# Designing a minibinder against OsmC

The target is the osmotically inducible protein OsmC from Archaea.

Target sequence: MRQMKGVVRWTTGEEIEGETDNGKLTQFHSETAASPMQIVLQAHGACSLIDIIDGLKHRMENVRAMWIELESERAAERPKVFTSVKMKYVVEGDVPEKLLRRLIHQSHEKYCSVGVMITRSGAKLDWSLELRP

Starting binder sequence: FKPRSLEELAADMQETIQAYNESMALIRAGKVDRKTADERDSPPGIAHRAPFELLQILSQFEEAKIPDDNPDMIQLQAGIAAMN

Here is the predicted structure of the unmutated complex.
Amino acid sequence: MRQMKGVVRWTTGEEIEGETDNGKLTQFHSETAASPMQIVLQAHGACSLIDIIDGLKHRMENVRAMWIELESERAAERPKVFTSVKMKYVVEGDVPEKLLRRLIHQSHEKYCSVGVMITRSGAKLDWSLELRP
Amino acid sequence: FKPRSLEELAADMQETIQAYNESMALIRAGKVDRKTADERDSPPGIAHRAPFELLQILSQFEEAKIPDDNPDMIQLQAGIAAMN
């Protein structure tokens, strides 16, 4: 069993700061911080994007831009959990479409832990790819 | 992008599979430093990205039209299957 530890503390005013057990800091609930649920949505996108970057390794020089457009729906009543998440991968560059679809599929099926948590809670998770040469 | 030779691809594949196996052995033995576990080159980081790196190698094998009965292709596909 592998433990992951950290602290989330009030700092000043309305500000909240997270700290991992290896000292990595995250700001919450401030004028410049995303909401906790937005951070979860972004963590899902980032997790998947890292997988894609790793799989594009030697081809990254051919990527002019790459991003994920994220959309979500949440339950009407509290707790307002995600009920759907949609991810549109946009890649500008000379990159094989077949490789991209394999990378996205592998990320969603096994390796994106945040995405798996979202789908196991009952949310619908969909994705699409727009490749712009 | 510069296509790599089969020899270079096969070496890269074997290094990737070996790094995965060594990383998984450390993970299973509980020998992962908690403070660096989330870093890219930690055993969990290496084990996580290895299957994605093998898909890149598979893409290049396919572009080079390496047949399915080639020993390196067989090893590659077995590695991908074992990691998934």

All structures and effects on binding described here come from computation, not from experiment.

## Round 1: D38->N and N84->S

In the binder's loops, D38 grazes target N22, and the backbone of N84 hydrogen-bonds to target K110. What do asparagine at 38 and serine at 84 change?

Result: The pair is predicted to be neutral, so the starting design remains the current lead. N38 grazes target M4, while S84 rests against target K110 and makes a backbone hydrogen bond to target Y111. Similar contacts seem to replace the old ones.

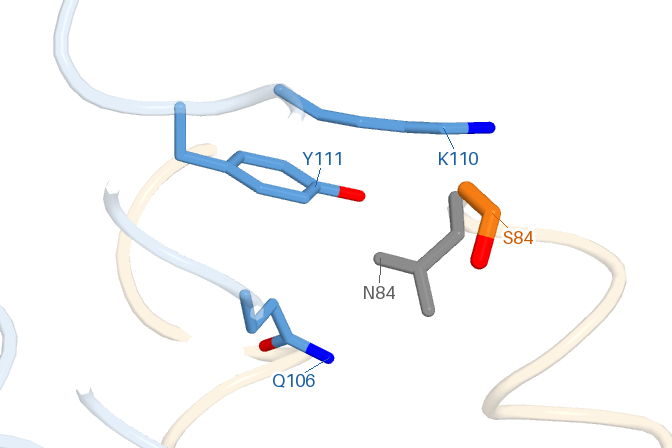
N84->S, with the old side chain in gray, the new one in orange, and target Q106, K110 and Y111 in blue. Each close-up shows one of several predicted models, with close polar atoms joined by dashes; the text counts only contacts that most of the models share.

## Round 2: F1->K and N84->D

Binder F1 lies against target H58 and R59, its backbone hydrogen-bonded to target E61 and N62. N84 bonds to target K110. How do charged side chains fare at these two ends?

Result: Predicted affinity is about unchanged. K1 has no lasting contact, while salt bridges join D84 to target K110 and binder E53 to target K57. Either the gains offset the losses, or F1 contributes little.

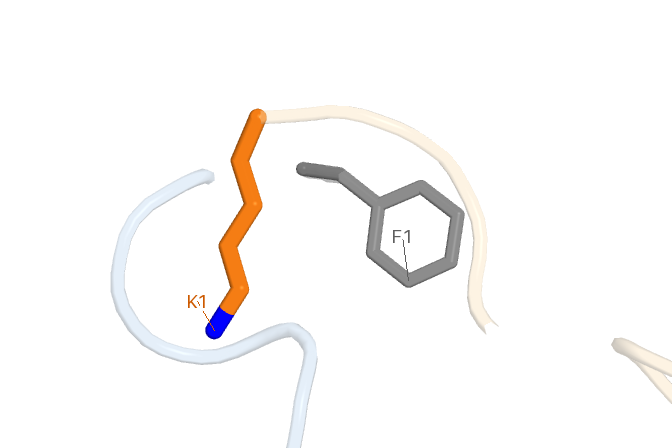
F1->K, with the old binder overlaid on the new pose and no target residue near enough to draw.

## Round 3: D33->Y and Q56->W

Binder loop residue D33 has no stable target partner. Q56, on helix 2, touches and hydrogen-bonds to target R59. What if both become aromatic?

Result: The design comes out behind in the prediction. Y33 stays unengaged. W56 spreads over target G55, L56, K57 and H58 but gives up R59, and binder R4 loses its hydrogen bond to target H58. The added bulk may not repay those polar contacts.

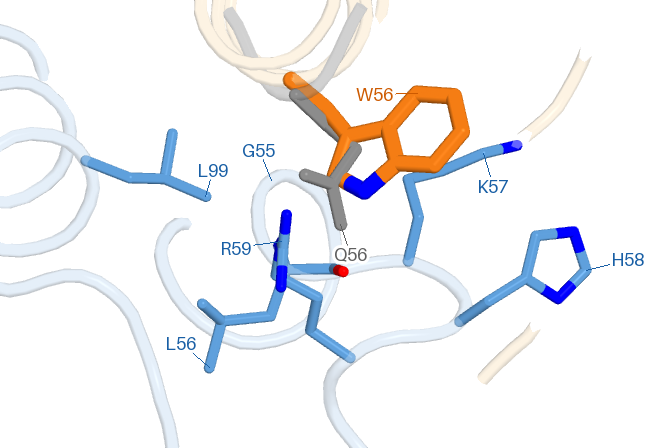
Q56->W beside target G55 through R59.

## Round 4: R34->W

Binder loop residue R34 touches target Q3 and sits near the like charge of target K5. What does an uncharged tryptophan do here?

Result: The edit is predicted to be neutral and is not kept. W34 lies against target D21 instead, and the unchanged outcome suggests that the repulsion costs little.

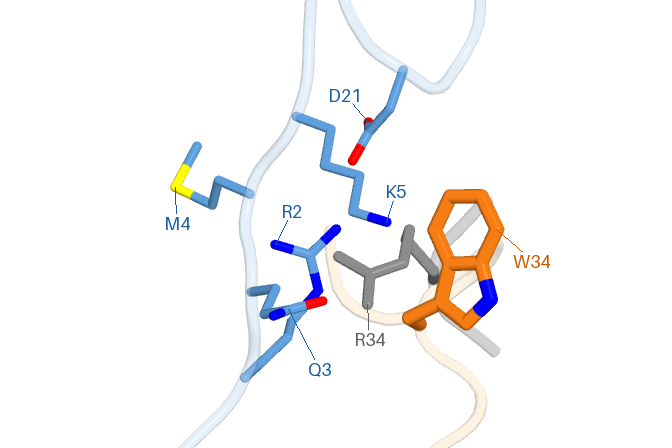
R34->W with target Q3, K5 and D21.

## Round 5: R49->H and L58->M

On binder helix 2, R49 lies against target D54, and L58 against target R102. How do histidine and methionine compare?

Result: The pair is expected to reduce affinity. H49 hydrogen-bonds to target D54, but M58 only skims target R102, and binder Q56 loses its hold on target R59. Those losses may outweigh the new bond.

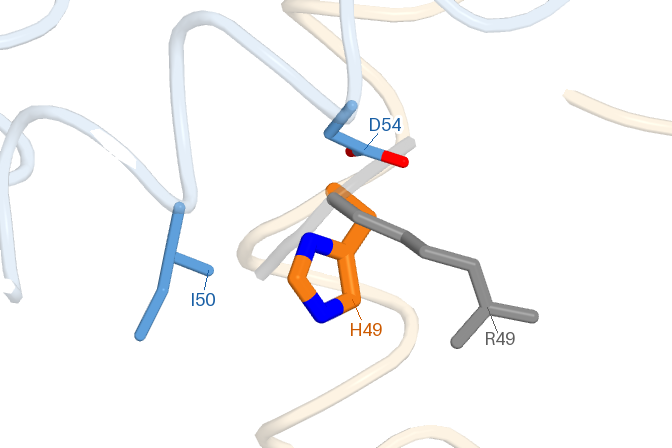
R49->H near target I50 and D54.

## Round 6: Q56->E

Binder Q56 hydrogen-bonds to target R59. What happens when its amide becomes a carboxylate of similar size?

Result: The modelled interface improves, and E56 enters the current lead. It forms a salt bridge with target R59 and touches target G55 and H58, while binder E53 pairs with target K57. Negative charge probably suits this basic target loop.

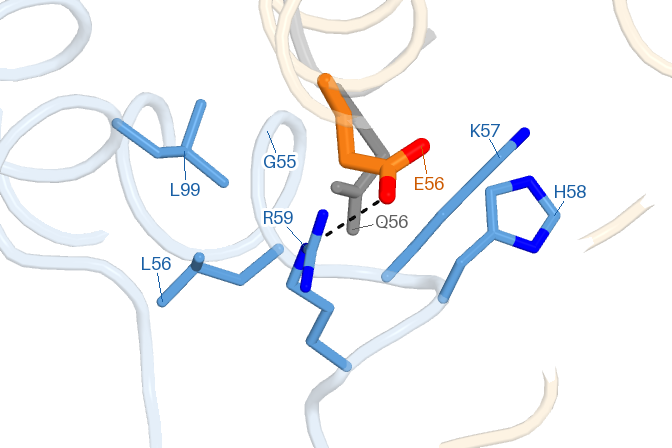
Q56->E with target G55, K57, H58 and R59.

## Round 7: A37->Y and P51->I

In the current lead, loop residue A37 has no lasting target contact, and P51 on helix 2 touches target Y111. What do larger side chains bring?

Result: The pair is predicted to be beneficial, and both edits are carried forward. Y37 meets target M4 and hydrogen-bonds to target D21, while I51 reaches target Q106 as well as Y111. Binder K35 and D38 now bond to target N22, and D38 also pairs with target K24. Better loop anchoring and removal of a helical proline could each contribute.

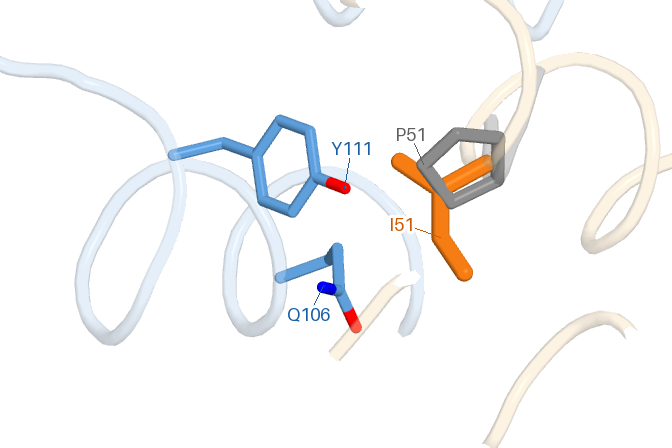
P51->I beside target Q106 and Y111.

## Round 8: F1->Y and L55->V

Binder F1 now touches target R59, and L55 on helix 2 nestles against target R102, L103 and Q106. What follows from adding a hydroxyl to the first and shortening the second?

Result: The design is inferior by the score. Y1 hydrogen-bonds to target R59, which loses its salt bridge with binder E63. V55 keeps the same neighbours. The lost bridge or valine's weaker preference for helices may be responsible.

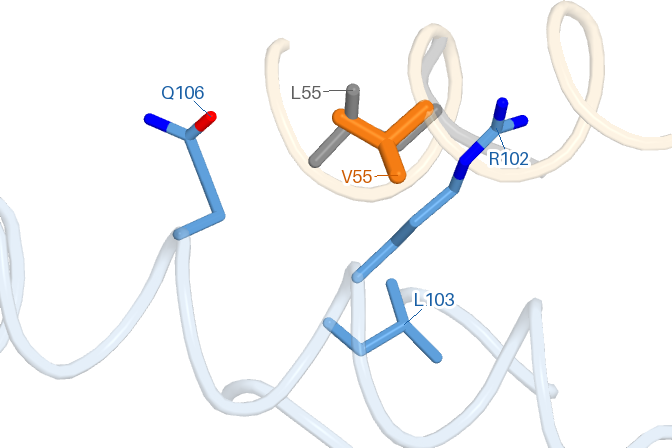
L55->V with target R102, L103 and Q106.

## Round 9: I27->M and F52->I

I27 on binder helix 1 brushes target M1 and R2. F52 on helix 2 sits among target D51, D54, L103, Q106, S107 and Y111. How do these hydrophobic swaps fare?

Result: The modelled interface deteriorates. M27 has no stable partner, I52 retains only target D51 and D54, and the binder's links to target N22 and K24 disappear. Isoleucine probably cannot span the site that the ring fills.

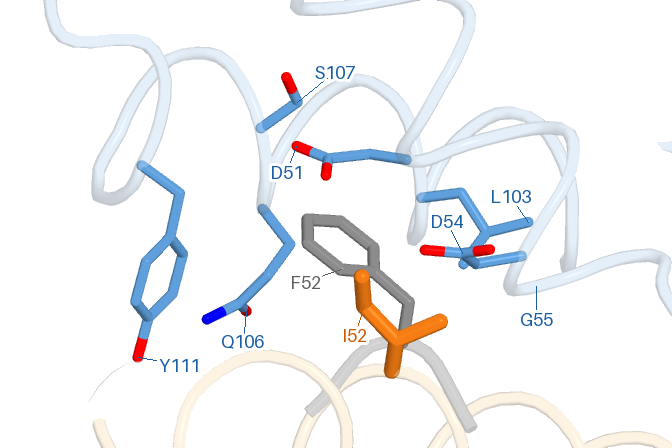
F52->I among target D51, D54, L103, Q106, S107 and Y111.

## Round 10: R49->Y

Binder R49 rests against target D54. What does a tyrosine ring do in its place?

Result: The edit is predicted to be deleterious. Y49 touches target I50 and D54, but binder F52 loses contact with that aspartate. Together with round 5, this suggests that a flexible, positive side chain suits the acidic patch better than a ring.

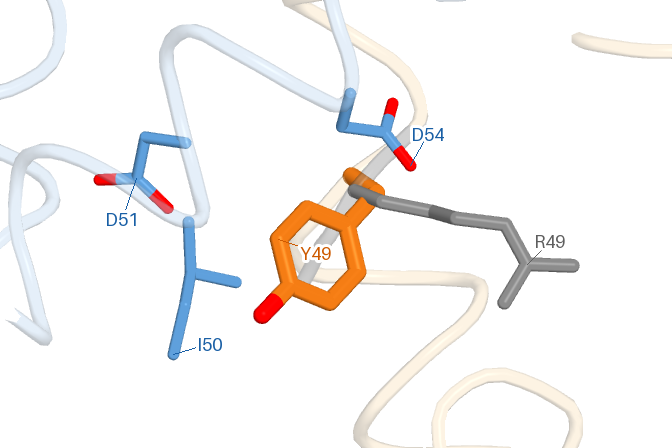
R49->Y near target I50, D51 and D54.

## Round 11: F1->D and M83->F

Binder F1 touches target R59, and the backbone of M83 on helix 3 hydrogen-bonds to target Y111. What comes of aspartate at 1 and phenylalanine at 83?

Result: The pair comes out behind in the prediction. F83 preserves the backbone bond, but D1 lies near the like charge of target E61, and the links to target N22 and K24 vanish. Repulsion is a plausible cause, though neither edit is tested alone.

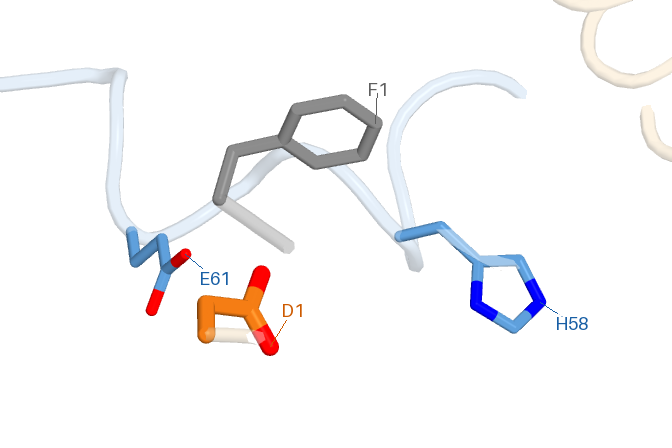
F1->D near target H58 and E61, with the old binder overlaid on the new pose.

## Round 12: H48->L and E63->D

On binder helix 2, H48 hydrogen-bonds to target D51 and touches target Y111, while E63 forms a salt bridge with target R59. What if one turns nonpolar and the other shorter?

Result: The edits are expected to reduce affinity sharply. L48 keeps only target Y111, D63 has no lasting contact, and the binder loop loses contacts with target M4 and N22. Leucine's side chain cannot hydrogen-bond and aspartate probably lacks the reach, so either edit could be costly.

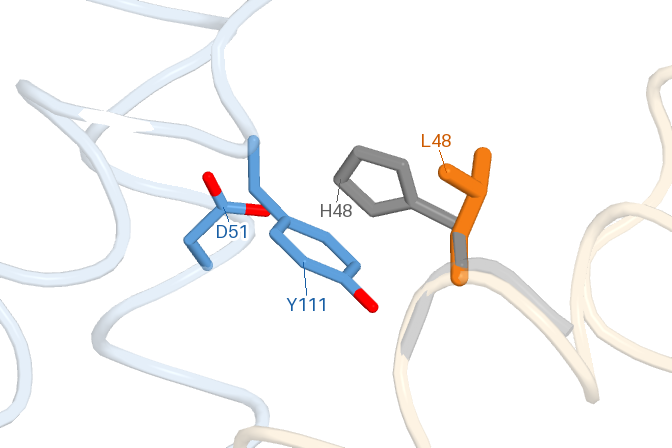
H48->L with target D51 and Y111.

## Round 13: R34->K and K35->G

Binder R34 only skims target M1, Q3, K5, D21 and N22, while the backbone of K35 hydrogen-bonds to target N22. How does this loop respond to lysine and glycine?

Result: The design is inferior by the score. K34 has no stable partner, G35 merely brushes target R2 and N22, and binder Y37 and D38 lose contacts with target M4, N22 and K24. Glycine may make the loop too flexible.

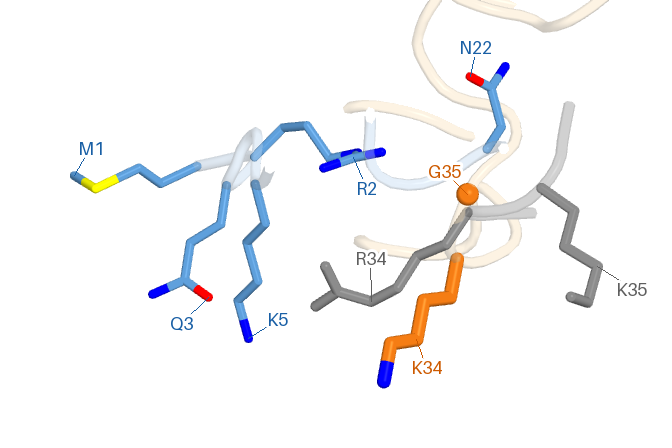
R34->K and K35->G near target R2, Q3, K5 and N22.

## Round 14: R40->K and Q60->E

Binder loop residue R40 forms a salt bridge with target D54, and Q60 on helix 2 grazes target R59. What do lysine and glutamate change?

Result: The pair is expected to enhance affinity, and both edits join the current lead. K40 loses the bridge, and E60 still only grazes target R59. Binder E53 and E56 also lose their salt bridges, but E56 settles against target L56 and K57 and hydrogen-bonds to the latter's backbone. That fit may help; the edited residues' own contacts do not explain the gain.

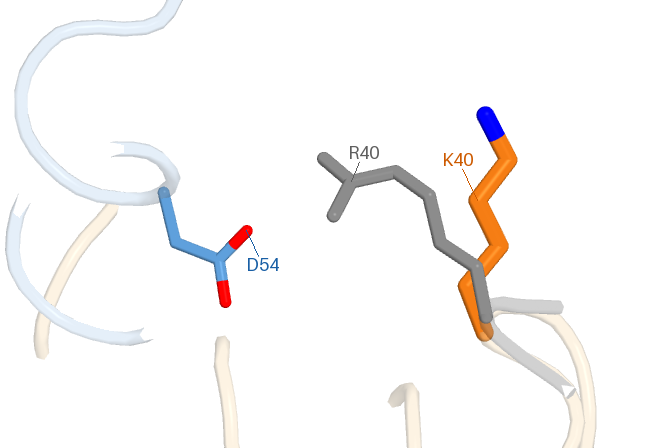
R40->K with target D54.

## Round 15: F52->I and E56->Q

Binder F52 still sits among target D51, D54, L103, Q106, S107 and Y111. E56 lies along target G55 through H58, hydrogen-bonding to K57 and H58. What happens with isoleucine and a return to glutamine?

Result: The modelled interface deteriorates greatly. I52 again keeps only target D51 and D54, and Q56 stays beside the target loop without those hydrogen bonds. The drop exceeds that of round 9, suggesting that both edits hurt, although the backgrounds differ.

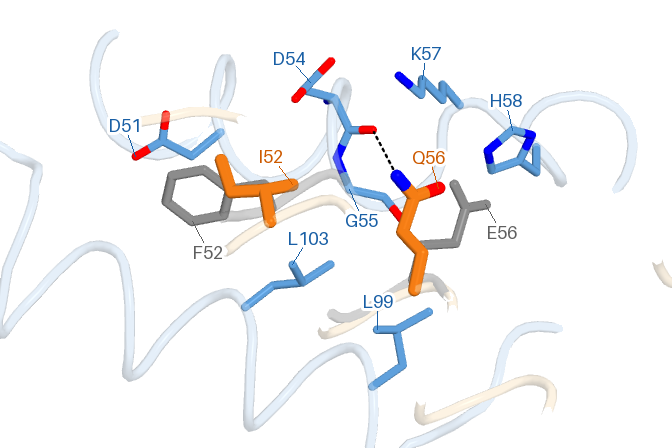
E56->Q and F52->I with target D51, D54, G55, K57 and H58.

## Round 16: L58->Q

Binder L58 lies against target R102. How does a polar glutamine fare there?

Result: The edit is predicted to be deleterious. Q58 still touches target R102, but binder I51 and N84 lose contact with target Q106, and binder D38 loses its bridge to target K24. Leucine may fit the arginine's hydrocarbon stem better, though the local contacts do not settle this.

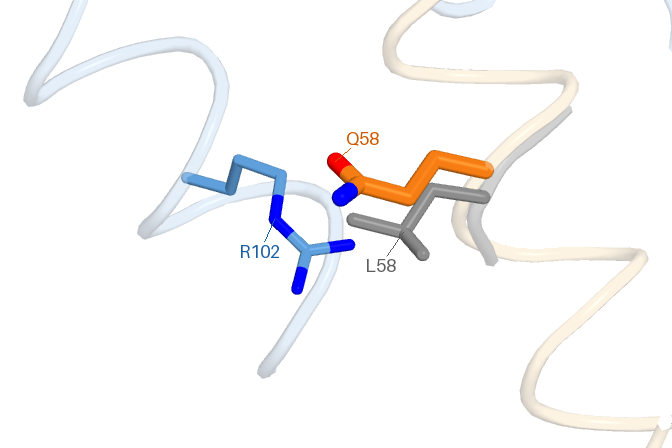
L58->Q beside target R102.

## The final design

The best design is the lead from round 14, carrying A37->Y, R40->K, P51->I, Q56->E and Q60->E. It comes out far ahead of the start in the prediction, with a confidently modelled interface.

Final sequence: FKPRSLEELAADMQETIQAYNESMALIRAGKVDRKTYDEKDSPPGIAHRAIFELLEILSEFEEAKIPDDNPDMIQLQAGIAAMN

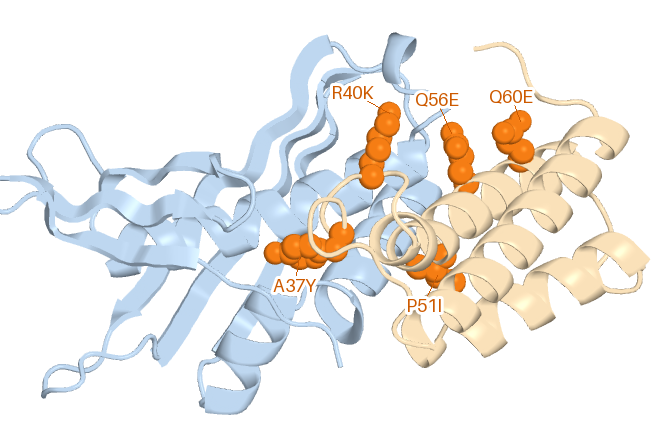
The final complex, with the target in pale blue, the binder in pale orange and the changed side chains as orange spheres.

## What does this target want from a binder?

The predictions favor an interface carried by binder helix 2. Its centre is an aromatic F52, flanked by hydrophobic I51, L55 and L58 against the target helix bearing R102, L103, Q106 and Y111. Binder H48 supplies a hydrogen bond to target D51, and a long, positive R49 lies against target D54.

Glutamates are favored opposite the target's basic residues. Binder E56, the only gain isolated by a single edit, engages the loop at target K57 and H58. Binder E62 pairs with target K98 and R102, and E63 with target R59. A second patch places binder Y37 against target M4, and D38 against target N22 and K24.

The predictions disfavor tyrosine at binder position 49 and glutamine at 58. With less certainty, because the edits come in pairs, they also disfavor smaller side chains at 52, 55 and 63, a nonpolar 48, a bulky 56, glycine at 35 and an acidic residue at 1.